The surface that this nanobody covers on the bacterial very short patch repair endonuclease is largely helical. It combines a methionine-bearing helix near the N terminus, a group of aromatic side chains and an adjoining loop, with basic residues scattered among them.

Target sequence: MADIVDTETRSRMMSAVRAKNSKLEIAVRRRLFAAGFRYRLHRKGLPGTPDLVFAKYQAVLFVHGCFWHYHGCHLSKIPSTRSSWWKEKLEANRRRDSKVMSELRNLGWRVLIVWECSFRKSKIDRKNALDSIAEQVGCFLKSEKRLLEIPRLKQRTQK

Starting binder sequence: EVQLVESGGGLVQPGGSLRLSCAASGRTLDDYIVGWFRQAPGQEREFVALIVVISDFTDYSDSAKGRFTISRDNAKNTVYLQMNSLKPEDTGVYFCAALSLPDTSSLYWGQGTQVTVSS

Computed backbone of the complex, before any changes:
């Protein structure tokens, strides 16, 4: 039964892709919770529906997939098929993200972005990366900084 | 339209290895999700592994984790499934599937390749 098999197949493939962000979010937030930070998930009424909301620190955290949010790293390549169409779509996503960040800042929120490439590591290195991410988030929450991206964008040599 | 051809199946002893190939023609796989599924006689087709080609995101069934590795070669427009530590329970016809992004409107299947694991 091709129709039933196709429906189940589509559902299974999309479910695995959607669960990717959930697994990454869980790994990050468990470490933050263990370190004593408290948060709410997907608080209604905030622009962009941040993944975590730290009301005590007036901060929000997004876990961003590098492809869909057009990070510009090794994970955010433009497909060679329909490349002009994909570039427009990814640029539109980036513009939407920028608008969301502006809206959050205008409401007084500090913004933290954890990019997928920061923890897309070998199994051995992933634990160390997640520990480092949690430490950086904790430092940000206790600081006066208004924005942090993990990893930070590479800076050009100043010479 | 994408056309998919699987190869690399065969007879292998328990503990052995096989590498399956899913070669695509017609269009490149850059904006597709490619998955491997398998079906034993009398059983439903079950998920084994997938890759989101452009981002190299991968996921595996519980039975495949730690033993199987999905990968791709864009120059050959091909997705691979490296299967190690094979068990009799892995026996079945292995199919690749390609699902278009972003709207998931098109799903394409290969014809399958037989994998038999027996002593």
């Amino acid at each position: 039964m091709a129709d039933i098999v196709d429906t189940e197949t589509r559902s299974r493939m999309m479910s695995a892709v959607r669960a990717k962000n959930s697994k990454l979010e869980i790994a990050v937030r468990r470490r933050l919770f263990a370190a004593g930070f408290r948060y709410r998930l997907h608080r209604k009424g905030l622009p962009g529906t941040p993944d975590l909301v730290f009301a005590k620190y007036q901060a929000v955290l997004f876990v961003h997939g590098c492809f869909w949010h057009y990070h510009g790293c090794h994970l955010s390549k433009i497909p060679s098929t329909r490349s002009s169409w994909w570039k427009e779509k990814l640029e539109a996503n980036r513009r939407r993200d920028s608008k969301v960040m502006s809206e959050l800042r205008n409401l007084g929120w500090r913004v933290l972005i954890v990019w997928e490439c920061s923890f897309r590591k070998s199994k051995i290195d992933r634990k160390n990366a997640l520990d480092s991410i949690a430490e950086q988030v904790g430092c940000f929450l206790k600081s006066e900084k208004r924005l942090l991206e993990i990893p930070r964008l590479k800076q050009r040599t100043q010479k | 339209e994408v056309q998919l051809v699987e190869s690399g199946g065969g007879l292998v002893q328990p503990g052995g290895s096989l590498r399956l190939s899913c070669a695509a023609s017609g269009r490149t796989l850059d904006d597709y999700i490619v998955g491997w599924f398998r079906q034993a006689p009398g059983q439903e087709r079950e998920f084994v592994a997938l890759i989101v080609v452009i981002s190299d995101f991968t996921d595996y069934s519980d039975s495949a984790k730690g033993r199987f590795t999905i990968s791709r070669d864009n120059a050959k427009n091909t997705v691979y499934l490296q299967m190690n530590s094979l068990k009799p329970e892995d026996t079945g016809v292995y199919f690749c599937a390609a699902l278009s992004l972003p709207d998931t409107s098109s799903l394409y299947w290969g014809q399958g390749t037989q994998v038999t694991v027996s002593s």

Numbering is sequential along each chain and follows no antibody scheme. All structures and binding outcomes here are computed rather than measured.

The first mutant changes L to N at position 107 in CDR3, where the leucine rests against target D6 and T9. The replacement is predicted to be very harmful to binding. The complex cannot be modelled reliably, so new contacts are unknown, but a polar amide probably covers this end of the helix poorly.

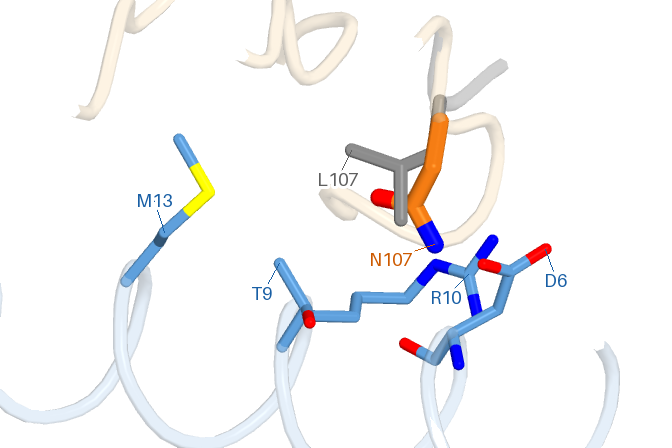
L to N at position 107, overlaid on the earlier pose, with the old side chain gray, the new one orange and target D6, T9, R10 and M13 blue. The close-ups each come from a single predicted structure, whose polar contacts are dashed; the discussion ignores those that don't recur across predictions.

In CDR1, D to E at position 30 lengthens a side chain that touches target P79 and hydrogen-bonds to S80, including its backbone. The predicted change in binding is a large decrease. No dependable pose emerges. Since the charge is conserved, the extra methylene may misplace the carboxylate.

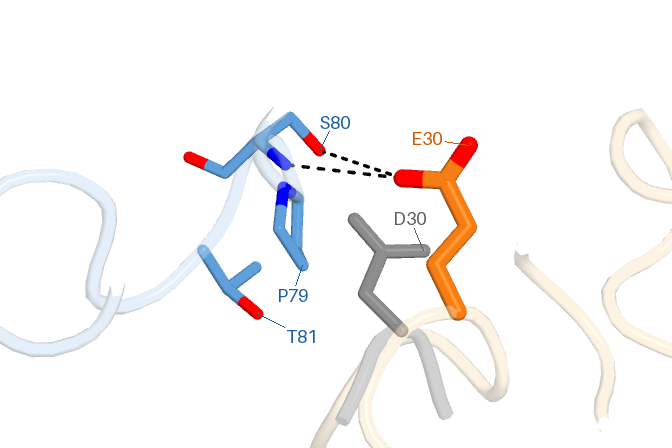
D to E at position 30, with target P79, S80 and T81.

L to R at position 50 alters a CDR2 residue lying against target M13 and A16. If tested, this mutant is expected to fall far behind the current lead. Its placement is uncertain, but a long, charged side chain plausibly fits badly against this nonpolar patch.

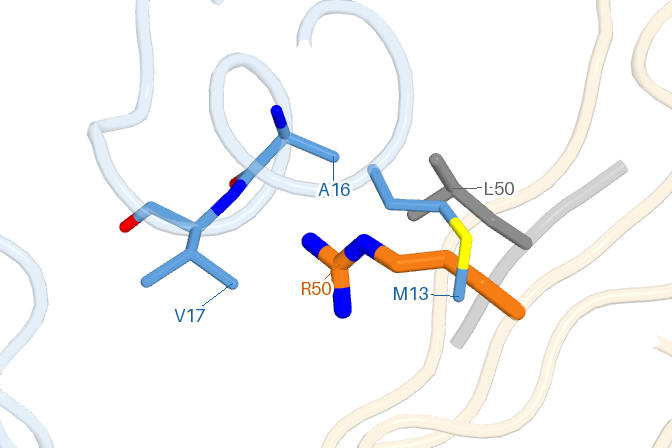
L to R at position 50, with target M13, A16 and V17.

S to D at position 55 changes a CDR2 residue that makes a backbone hydrogen bond with target R120. The mutant is predicted to engage the target more strongly, and it becomes the current lead. The aspartate keeps that bond and adds a salt bridge to target K20, which probably outweighs repulsion from nearby target E116.

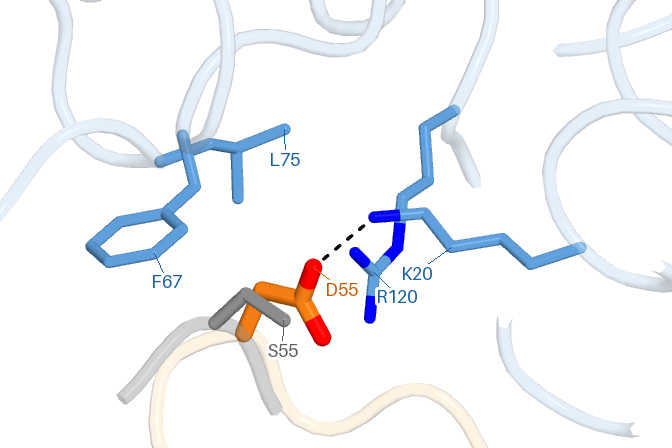
S to D at position 55, with target K20, F67, L75 and R120.

V to I at position 52 enlarges a CDR2 residue with no persistent target contact. The mutant ranks alongside the current lead in predicted binding and is not retained. Isoleucine reaches target A16 and V17, but binder L50 loses target M13 and binder L99 loses target M14, so gains and losses may cancel.

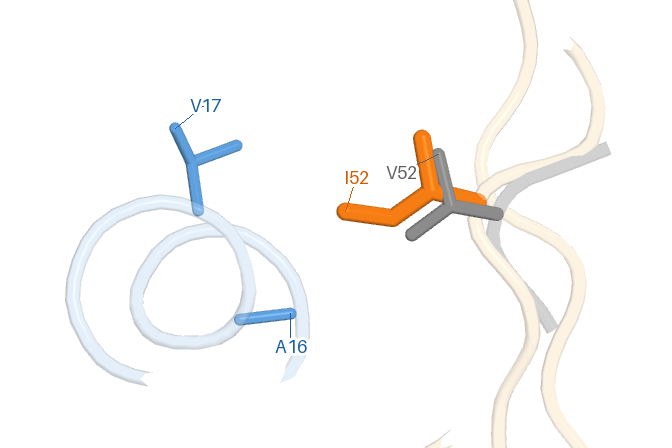
V to I at position 52, with target A16 and V17.

T to S at position 28 removes a methyl group from a CDR1 residue hydrogen-bonded to target T81. The modelled interaction is neither stronger nor weaker, and the current lead stands. Serine only grazes target S80 and T81, suggesting that the hydrogen bond contributes little.

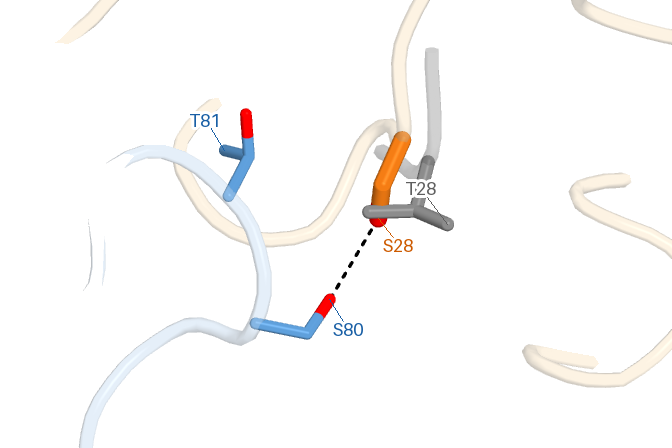
T to S at position 28, with target S80 and T81.

I to S at position 54 replaces a CDR2 side chain that sits against target F67 and P79. The computed effect on binding is very harmful. Serine hydrogen-bonds to target R120, but the binder shifts and CDR1 loses contacts with target P79 and T81. The nonpolar bulk of isoleucine may help set the binder's orientation.

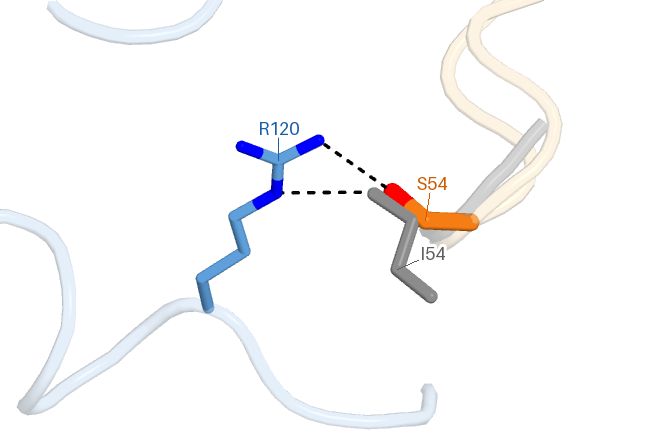
I to S at position 54, with target R120 and the old binder overlaid on the new pose.

D to N at position 30 neutralizes the aspartate that meets target P79 and S80. Predicted binding decreases. Asparagine only brushes S80, and binder D31 loses its packing against target P79 and T81. Together with the glutamate mutant, this suggests that the site favors both the length and the charge of aspartate.

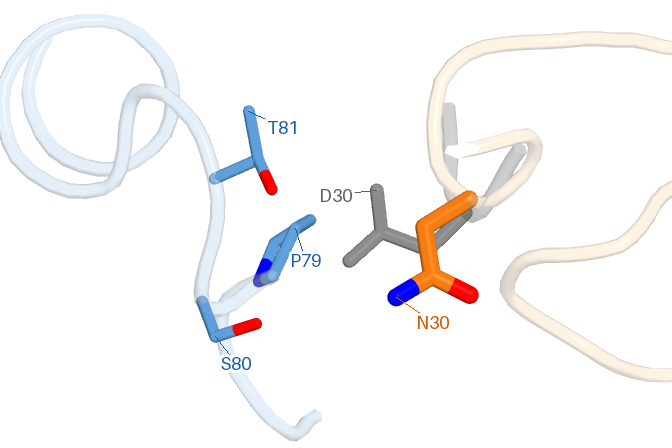
D to N at position 30, with target P79, S80 and T81.

L to Q at position 99 puts an amide where a CDR3 leucine contacts target R10, M13 and M14. If tested, the mutant is expected to come out level with the current lead, so leucine stays. Glutamine touches the same residues, implying that reach may matter more here than strictly nonpolar character.

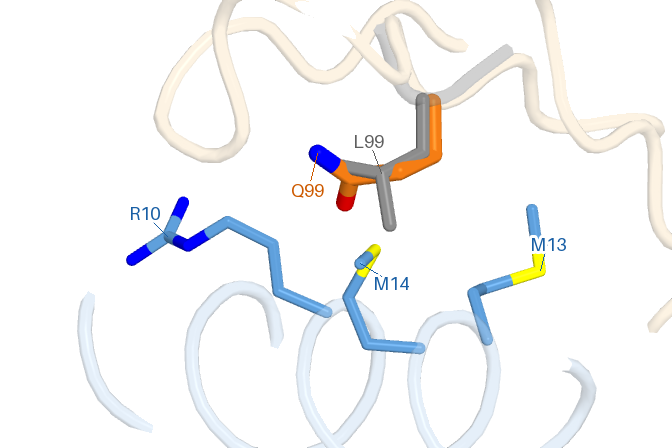
L to Q at position 99, with target R10, M13 and M14.

I to K at position 54 introduces a charge where isoleucine meets target F67 and P79. This mutant is predicted to engage the target far less strongly than the current lead. Lysine makes only marginal contact with target R120, and the pose moves, again costing CDR1 contacts. As with serine, the likely cause is the loss of a compact hydrophobic anchor.

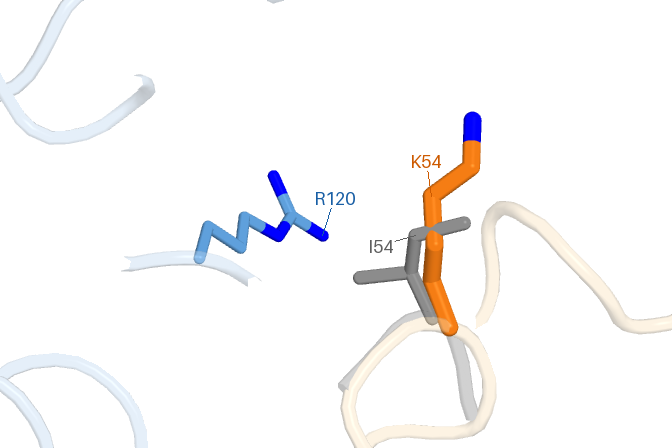
I to K at position 54, with target R120 and the old binder overlaid on the new pose.

T to P at position 104 changes a CDR3 residue that touches target M14 and makes a backbone hydrogen bond with target R10. The mutant ranks higher in predicted binding and becomes the current lead, carrying binder D55 with it. Proline keeps the M14 contact but loses the hydrogen bond. Elsewhere, binder D55, F57 and P102 gain packing against target K20, A19 and R82, respectively, while some CDR1 contacts lapse. Removing the threonine side chain may let CDR3 settle more favorably.

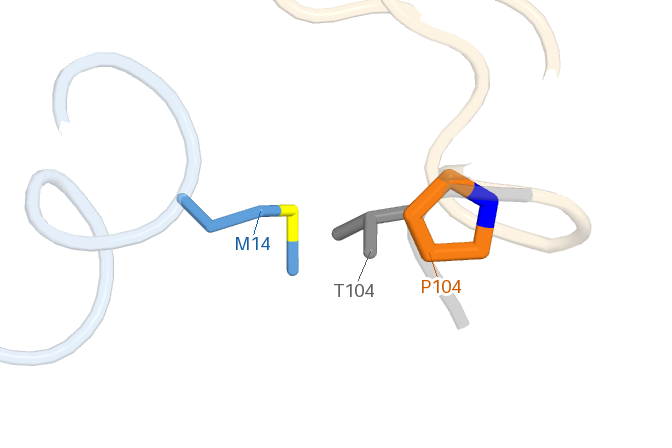
T to P at position 104, with target M14.

Y to Q at position 32 removes a CDR1 ring that only skims target R82. Relative to the current lead, the modelled interaction is weaker. Glutamine finds no lasting target contact, and binder P102 loses target R82, although binder T28 and D30 regain hydrogen bonds. These contacts do not clearly explain the result; the tyrosine may support the binder's own loops.

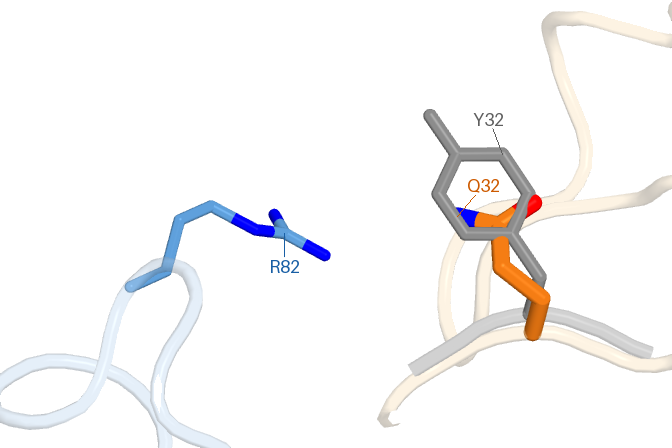
Y to Q at position 32, with target R82.

P to F at position 102 enlarges a CDR3 residue nestled against target R82, W85 and W86. The replacement is predicted to be very harmful to binding. Phenylalanine scarcely reaches W86, and binder D30 and D31 lose polar contacts with target S80, R82 and W86. The site probably suits the compact proline ring and cannot accommodate a larger one.

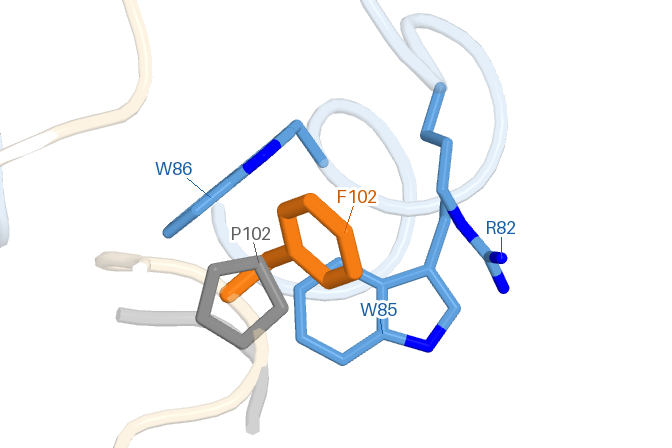
P to F at position 102, with target R82, W85 and W86.

I to V at position 33 trims a CDR1 side chain in contact with target M13 and M14. The computed change in binding is a large decrease. Valine retains only M13, the binder repositions, and its D30 loses the hydrogen bond to target S80. The extra carbon of isoleucine may be needed to seat the binder on the helix.

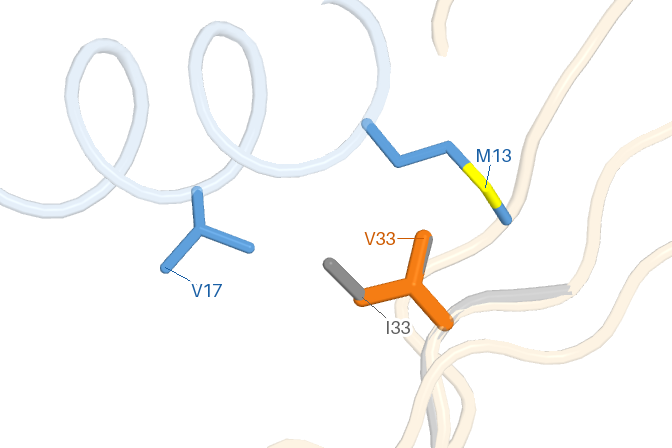
I to V at position 33, with target M13 and V17 and the old binder overlaid on the new pose.

P to G at position 104 removes the ring that touches target M14. If tested, this mutant is expected to be level with the current lead, and proline stays. Glycine gives up M14 but restores the backbone hydrogen bond to target R10. Because flexible glycine matches proline, the earlier gain more plausibly reflects removal of threonine than stiffening of the loop.

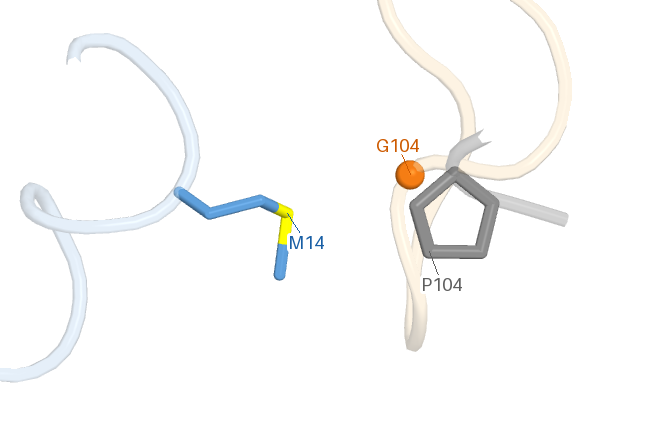
P to G at position 104, with target M14.

The best design overall combines S to D at position 55 with T to P at position 104. It has a confidently modelled interface and is predicted to bind far better than the starting nanobody.

Final binder sequence: EVQLVESGGGLVQPGGSLRLSCAASGRTLDDYIVGWFRQAPGQEREFVALIVVIDDFTDYSDSAKGRFTISRDNAKNTVYLQMNSLKPEDTGVYFCAALSLPDPSSLYWGQGTQVTVSS

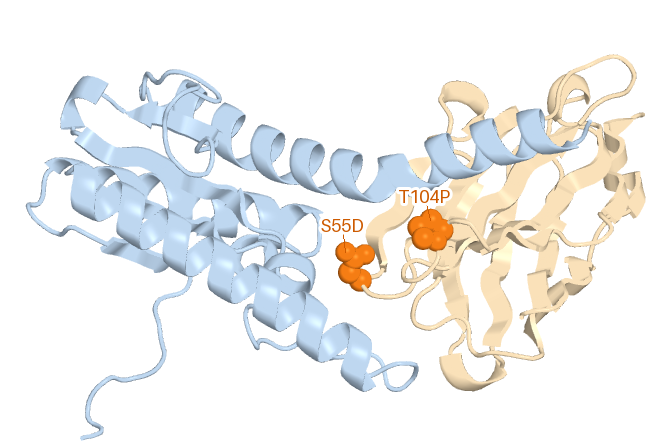
The final complex, with the target pale blue, the binder pale orange and the replaced side chains at positions 55 and 104 as orange spheres.

The predictions favor a binder that covers the target's N-terminal helix with well-fitted nonpolar side chains, notably I33, L50 and L107. They also favor binder I54 against target F67 and P79, and a compact proline at 102 against target W85 and W86. Aspartate is preferred at binder position 30, beside target S80, and at 55, opposite target K20. Binder D31 and D59 form further modelled salt bridges, although their contributions are untested. Position 104 takes proline or glycine, position 32 is better left as tyrosine, and the binder tolerates S28, I52 and Q99. The replacements to avoid are those that put polar or charged groups at 50, 54 or 107, shorten I33, enlarge P102, or change the length or charge of D30.